# Nanobody substitutions against an Archaeoglobi CRM domain-containing protein

Target sequence: MKDVVTINVGKNGVTESLINEINFLLEKRGAVKVRMLRNFRESSGKDKKELAREIASKVKGRLVDFRGFVLTFER

Starting nanobody, numbered sequentially: QVQLVESGGGLAKPGGSLRLSCVATGTDPLILVAGWYRQAPGKDRELVAEITFQGNTKYADSVKGRFTISRDDAKNAVYLQMSDLKSEDTAVYYCNIRALPLSSVPSPPNDYWGQGTRVTVSS

Folding the sequences together gives this model.
Amino acid sequence: MKDVVTINVGKNGVTESLINEINFLLEKRGAVKVRMLRNFRESSGKDKKELAREIASKVKGRLVDFRGFVLTFER
Amino acid sequence: QVQLVESGGGLAKPGGSLRLSCVATGTDPLILVAGWYRQAPGKDRELVAEITFQGNTKYADSVKGRFTISRDDAKNAVYLQMSDLKSEDTAVYYCNIRALPLSSVPSPPNDYWGQGTRVTVSS
């Protein structure tokens, strides 16, 4: 099936420019995956639910999956 | 496994209020979407209210302005506040949750249904 683009969240964290890119791809492609890299996860000090909520609160789409540390959003 | 426990149903008079609760037990779930459905005898099951992980809500036209869906993720709970109840609200109400169990090996989201709670509105 159609590949879903994956955007990584790394040491710079959840920046405005990252969120803008996620929302742009979500609007244009209908879906986007967001992978939380280890350096982001370890520096955050937050559990899996807290991380999902932080990112999802800024994404203009539905959270439909969260396996491993990869969130999947759909328009 | 995730299991749903519904409560709060019962008998009400027209104009009255009830608050339905749905608590997810078992594995600590990430609730992606939750909703309340209802089914009156002889009728099809219909969506009453839905709330997403981000808190966006959707309501059936027949309940807008009278019912409010909410969620409390610390308690893994979903609520339906029903106000200004009418006889046509009489039905069995079912909680539905699409969720991921977070404390086990990674698995895909599953749909879970409660056993149903009866709401009766009569004079």

All structures and binding effects were computed, and none was tested experimentally.

## Candidate 1

With Val105 to Tyr and Pro106 to His in CDR3, predicted recognition of the target improved. The starting nanobody had no reliable placement, whereas Tyr105 now rested on target Gly68 and His106 grazed target Arg67. Glycine may leave room for an aromatic ring, although neither substitution was tested separately. This became the current lead.

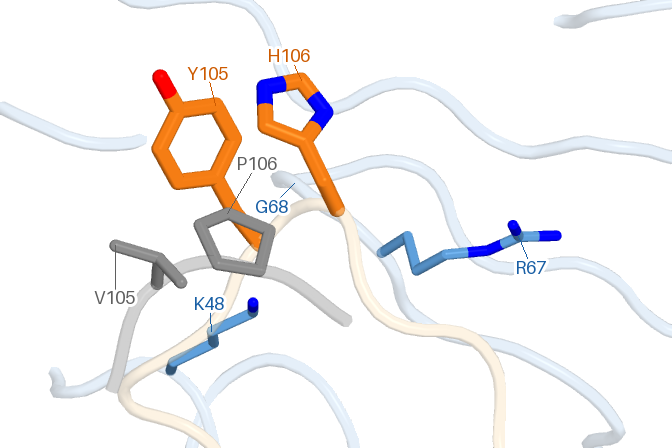
Val105 to Tyr and Pro106 to His near target Lys48, Arg67 and Gly68, with the old binder laid onto the new pose (old side chains gray, new orange, target blue). These views use one predicted model apiece and draw its polar contacts as dashes; only those that persist from model to model count as bonds in the text.

## Candidate 2

Predicted binding after Pro109 to Tyr in CDR3 was much weaker. Proline had lain against target Asp65, and the variant could not be placed reliably. A bulky aromatic ring may have fitted this part of the loop poorly.

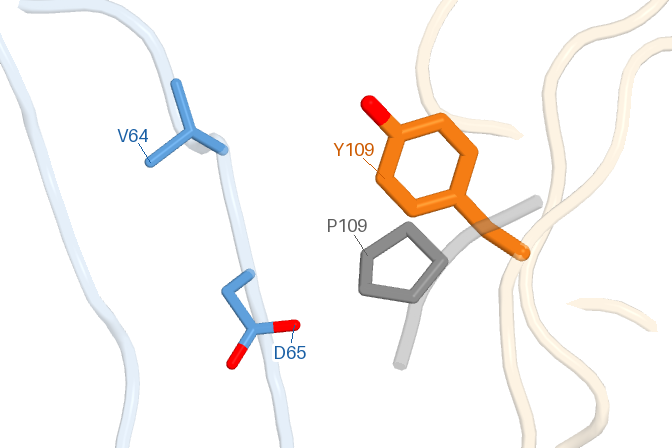
Pro109 to Tyr near target Val64 and Asp65.

## Candidate 3

Phe53 to Ile and Gln54 to Lys were introduced in CDR2, and predicted affinity fell sharply. The binder's Phe53 had covered target Ala52, Arg53, Ala56 and Leu63, while Gln54 had hydrogen-bonded to the target Gly61 backbone. No dependable pose remained, and the two effects could not be separated.

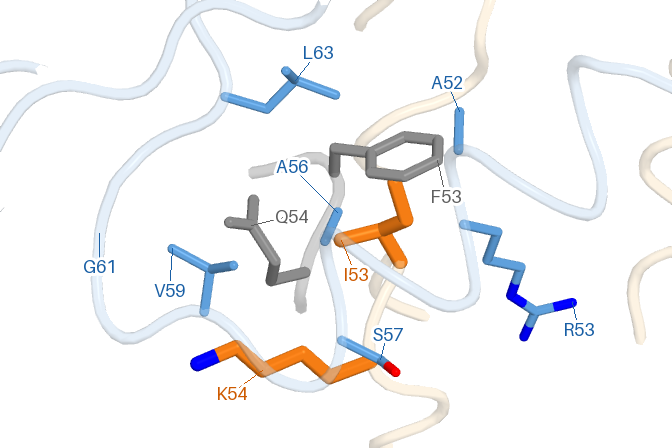
Phe53 to Ile and Gln54 to Lys near target Arg53, Ala56, Gly61 and Leu63.

## Candidate 4

When Ser107 to Thr was made in CDR3, modelled recognition improved. Both residues only brushed target Arg67, but the binder's Leu100 gained contact with that arginine and Tyr105 with target Phe69. The branched threonine may have helped indirectly by steadying the loop. This became the current lead.

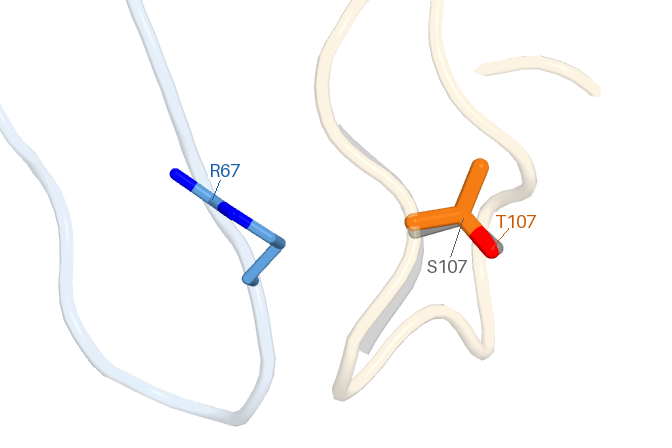
Ser107 to Thr near target Arg67.

## Candidate 5

Computed binding after Phe53 to Tyr, Leu100 to Phe, Leu102 to Phe and Tyr105 to Phe was far weaker, with no clear docking arrangement. The original residues had spanned the target helix around Arg53, as well as target Lys48, Lys49 and Phe66 through Phe69. Enlarging several together may have crowded the interface.

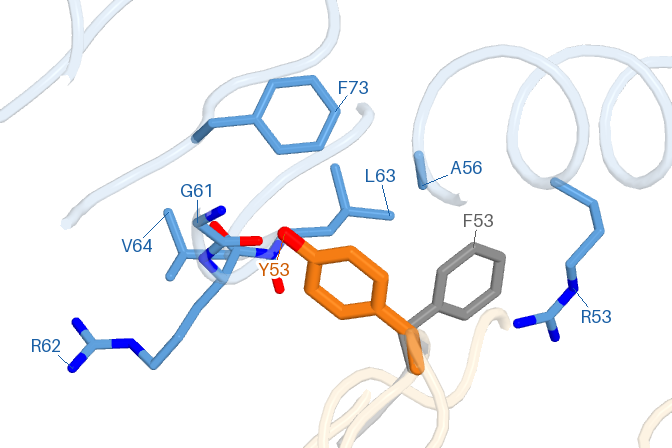
Phe53 to Tyr, laid onto the earlier pose, near target Arg53, Ala56 and Leu63.

## Candidate 6

Pro108 to Arg was introduced in CDR3, and predicted affinity worsened greatly. Proline had made only marginal contact with target Arg67, yet the pose became uncertain. Lost backbone rigidity or a positive charge near that arginine could have been responsible.

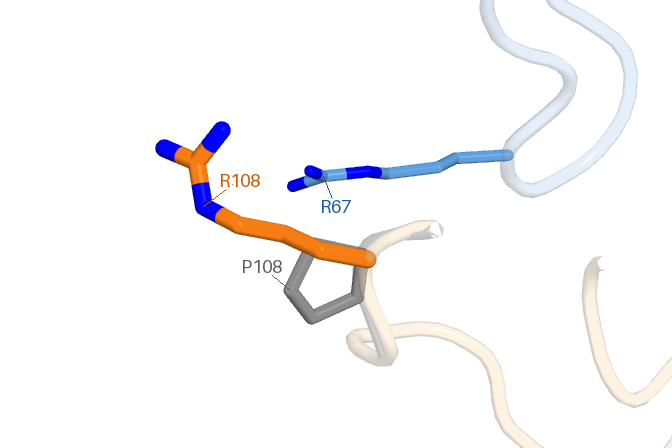
Pro108 to Arg near target Arg67.

## Candidate 7

With Leu100 to Phe alone, predicted recognition deteriorated. Leucine had met target Phe66 and Arg67, whereas phenylalanine met Asp65 and Phe66. In this setting, the ring's contact with the aspartate apparently did not make up for leaving the arginine.

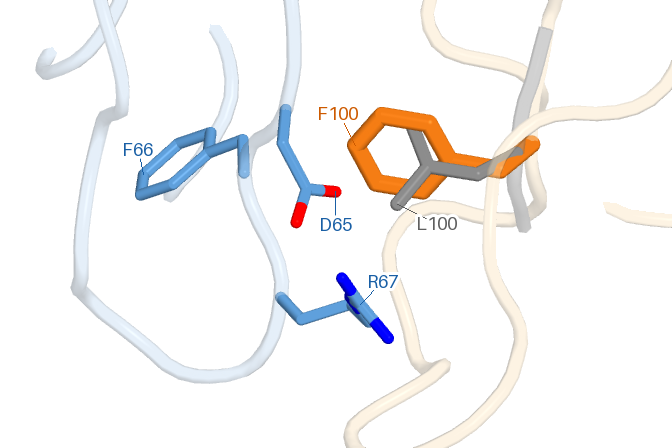
Leu100 to Phe near target Asp65, Phe66 and Arg67.

## Candidate 8

Modelled binding after Gln54 to Tyr and Leu102 to Phe was much weaker, and placement became unreliable. Gln54 had hydrogen-bonded to the backbone of target Gly61 and Leu63, and Leu102 had nestled against target Lys48 and Lys49. Rigid rings may have suited one or both sites less than the amide and aliphatic side chains.

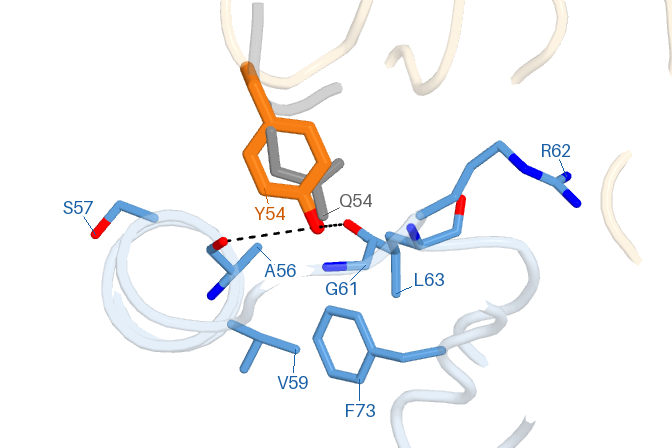
Gln54 to Tyr near target Ala56, Gly61, Arg62 and Leu63.

## Candidate 9

Leu32 to Arg, Leu100 to Arg, Tyr105 to Ser and Pro109 to Val were combined, and predicted affinity dropped steeply. The replaced residues had lined the target from Leu63 to Phe69. Adding charges against this partly hydrophobic stretch while removing a ring plausibly explained why no settled pose emerged.

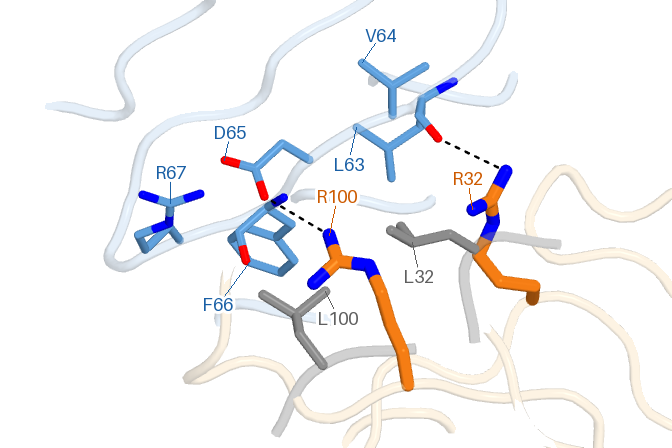
Leu100 to Arg and Leu32 to Arg near target Leu63 through Arg67.

## Candidate 10

With Phe53 to Ile alone, predicted recognition continued essentially unaltered, and the current lead was retained. The pose shifted, with isoleucine leaving target Ala52 and Leu63, keeping Arg53 and Ala56, and reaching Ser57. In CDR1, Asp28 gained target Lys49 and Leu30 traded target Phe66 for Arg53, so gains and losses seemed to balance.

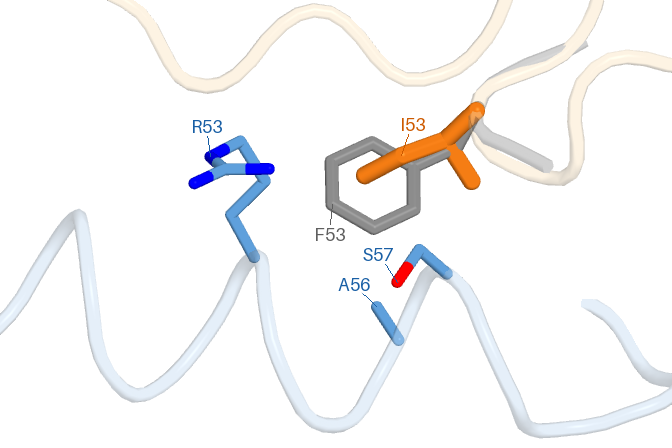
Phe53 to Ile near target Arg53, Ala56 and Ser57, with the old binder laid onto the new pose.

## Candidate 11

Computed binding after Leu30 to Ile in CDR1 was about the same. Isoleucine preserved the contact with target Phe66 and also reached target Lys49, suggesting that either aliphatic shape fitted. The substitution was not carried forward.

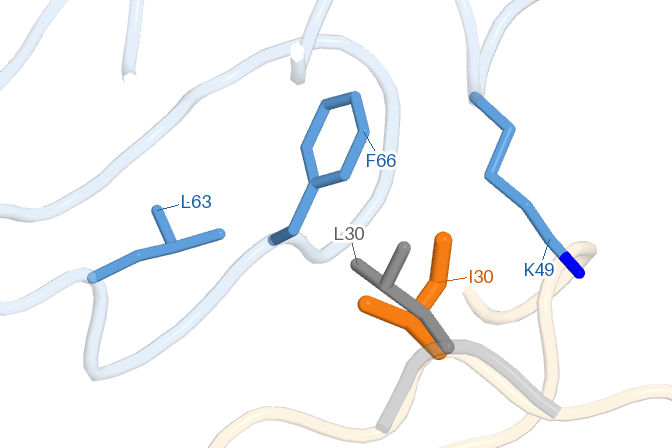
Leu30 to Ile near target Lys49, Leu63 and Phe66.

## Candidate 12

Leu30 to Ile was paired with Leu32 to Gly, and predicted affinity worsened markedly, leaving no credible pose. Because Ile30 alone had been tolerated, the likely cause was removal of the Leu32 side chain, which had covered target Leu63 and Val64.

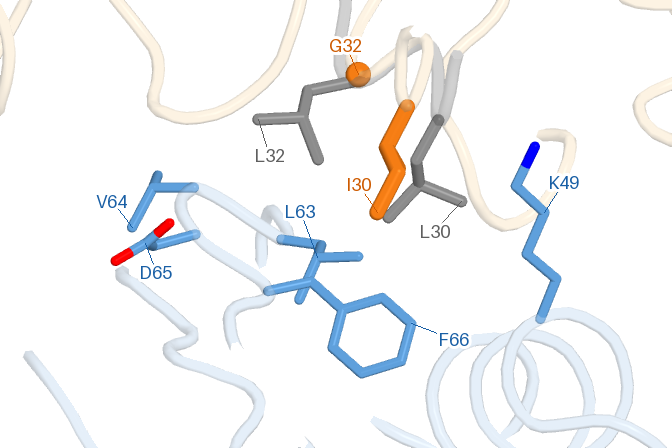
Leu30 to Ile and Leu32 to Gly near target Leu63, Val64 and Phe66.

## Candidate 13

When Leu32 to Arg, Phe53 to Arg, Ser104 to Met and Pro108 to Tyr were made, modelled recognition deteriorated severely and docking became uncertain. Arginines replaced two hydrophobic residues that had met target Leu63, one also beside the positively charged target Arg53. That mismatch may have contributed, as may changing Ser104, whose backbone had bonded to target Gly68.

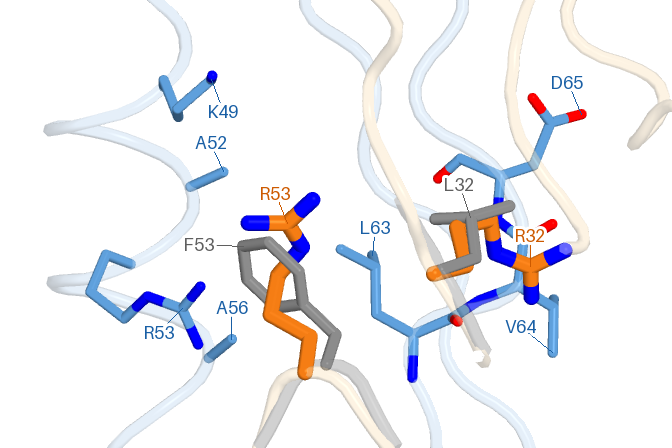
Phe53 to Arg and Leu32 to Arg, laid onto the earlier pose, near target Arg53, Leu63 and Val64.

## Candidate 14

Predicted binding after Leu32 to Asn was far weaker, with no reliable placement. Asparagine is close to leucine in size but polar, so this single substitution suggested that the surface at target Leu63 and Val64 needed a hydrophobic partner.

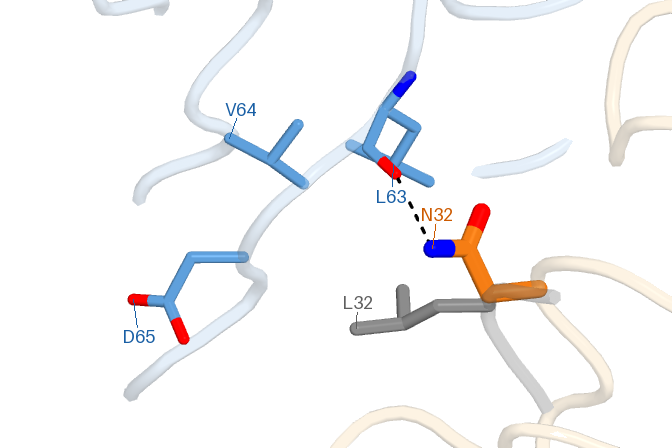
Leu32 to Asn near target Leu63, Val64 and Asp65.

## Candidate 15

Phe53 to Ile, Leu100 to Phe, Ser104 to Asn and Pro109 to Leu were combined, and predicted affinity improved. The pose shifted, placing Ile53 on target Arg53, Ala56 and Ser57, and Phe100 across target Leu63, Asp65 and Phe66. Asn104 lacked the serine's backbone bond to target Gly68 and only grazed target Lys48, while Leu109 left target Asp65 and brushed Leu63.

Neither Ile53 nor Phe100 had helped alone. The ring may have benefited from the new pose, covering target Leu63 where Phe53 no longer did. All four substitutions entered the current lead.

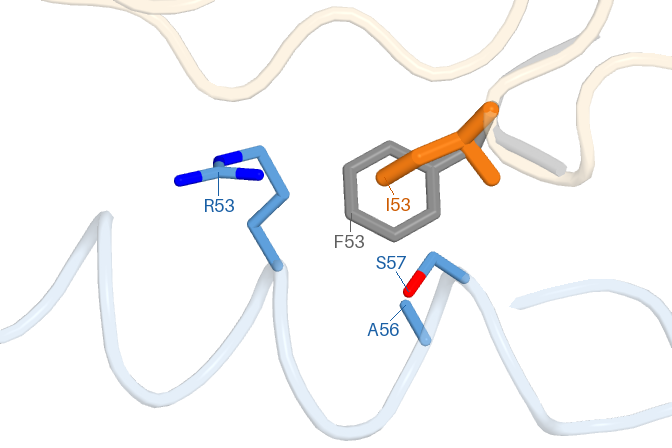
Phe53 to Ile near target Arg53, Ala56 and Ser57, with the old binder laid onto the new pose.

## Candidate 16

With Phe100 to Tyr, predicted recognition deteriorated. Tyrosine kept the ring's contacts and added a hydrogen bond to the target Asp65 backbone, but the binder's His106 lost its bonds to target Asp65 and Arg67. Accommodating the hydroxyl may have cost more than it contributed.

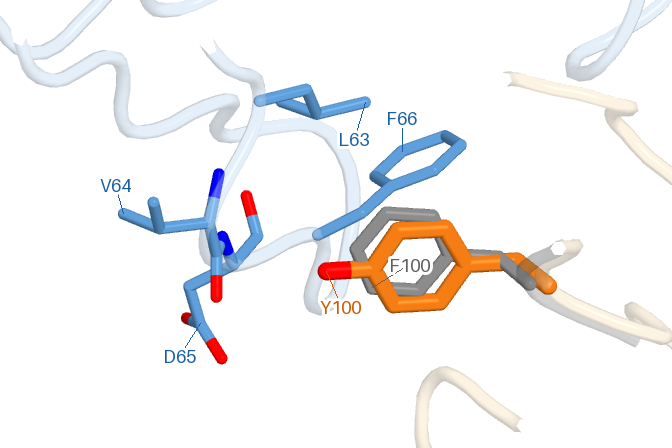
Phe100 to Tyr near target Leu63, Asp65 and Phe66.

## Candidate 17

Modelled binding after Arg98 to Lys in CDR3 was practically unchanged. Neither residue made persistent contact with the target, and the positive charge was conserved. The current lead kept its arginine.

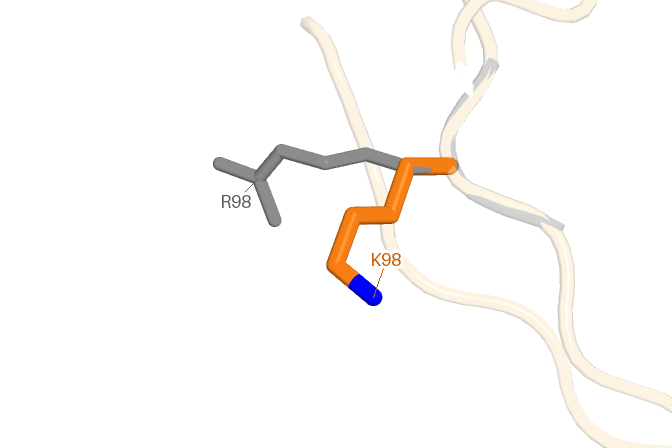
Arg98 to Lys, with no target residue close enough to be drawn.

## Candidate 18

Phe100 to Leu was introduced, and predicted affinity worsened. Leucine reached target Leu63 but not Asp65 or Phe66, and the binder's Leu30 and Tyr105 lost contact with target Phe66 and Arg67, respectively. The preference seen in candidate 7 was thus reversed, suggesting that the better size here depended on the surrounding residues and pose.

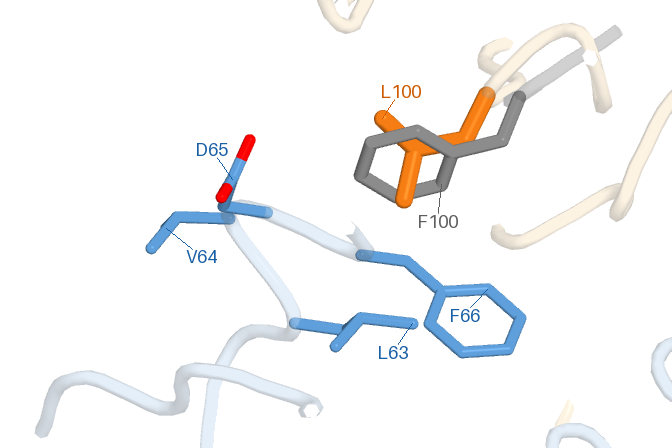
Phe100 to Leu near target Leu63, Asp65 and Phe66.

## Candidate 19

When Ala99 to Gly and Pro108 to Arg were made in CDR3, computed recognition deteriorated. Neither position touched the target consistently before or after, but Tyr105 lost its contact with target Arg67 and its backbone bond to target Gly68. Both substitutions add backbone freedom and may have loosened the loop.

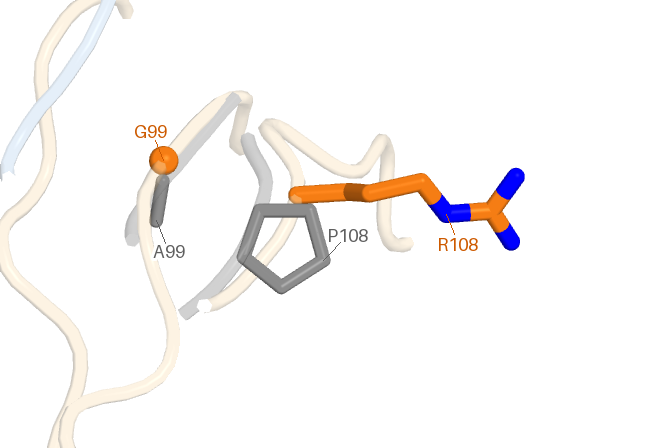
Ala99 to Gly and Pro108 to Arg, with no target residue close enough to be drawn.

## Final design and target preferences

Candidate 15 was the best overall, with much better predicted binding than the starting nanobody and a moderately confident interface. It carried Ile53, Phe100, Asn104, Tyr105, His106, Thr107 and Leu109.

Final sequence: QVQLVESGGGLAKPGGSLRLSCVATGTDPLILVAGWYRQAPGKDRELVAEITIQGNTKYADSVKGRFTISRDDAKNAVYLQMSDLKSEDTAVYYCNIRAFPLSNYHTPLNDYWGQGTRVTVSS

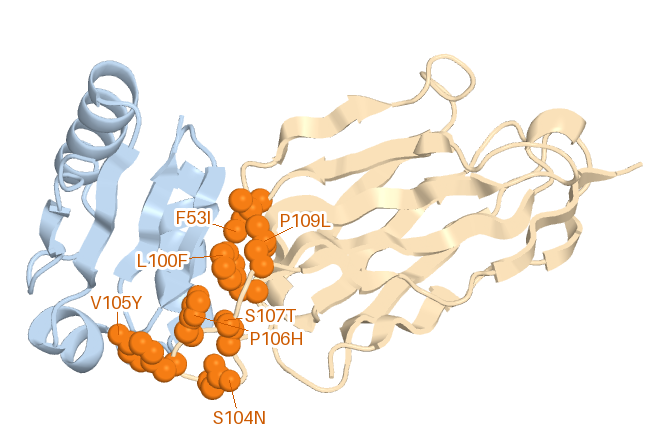
The final complex, with the target pale blue, the binder pale orange and side chains differing from the start as orange spheres.

The predictions favored hydrophobic binder residues over the target's strand and helix surface: Leu32 on Leu63, Leu30 and Leu102 on Phe66, and Ile53 on Arg53, Ala56 and Ser57. In the final pose, binder position 100 was best served by phenylalanine, spanning target Leu63, Asp65 and Phe66.

Polar contacts completed the favored design. The binder's Gln54 bonded to the backbone of target Val59 and Gly61, and His106 to target Asp65 and Arg67, while Tyr105 lay on target Arg67 and Gly68. Target Lys49 formed a salt bridge with the binder's Asp28 and hydrogen bonds with framework Asp73 and Asn76.

The predictions argued against glycine or polar residues at binder position 32, arginine in place of Pro108, tyrosine at 109, and tyrosine or leucine at 100 in the final pose. Replacing Gln54 or Leu102 was also disfavored, although those substitutions were only examined in combination with others.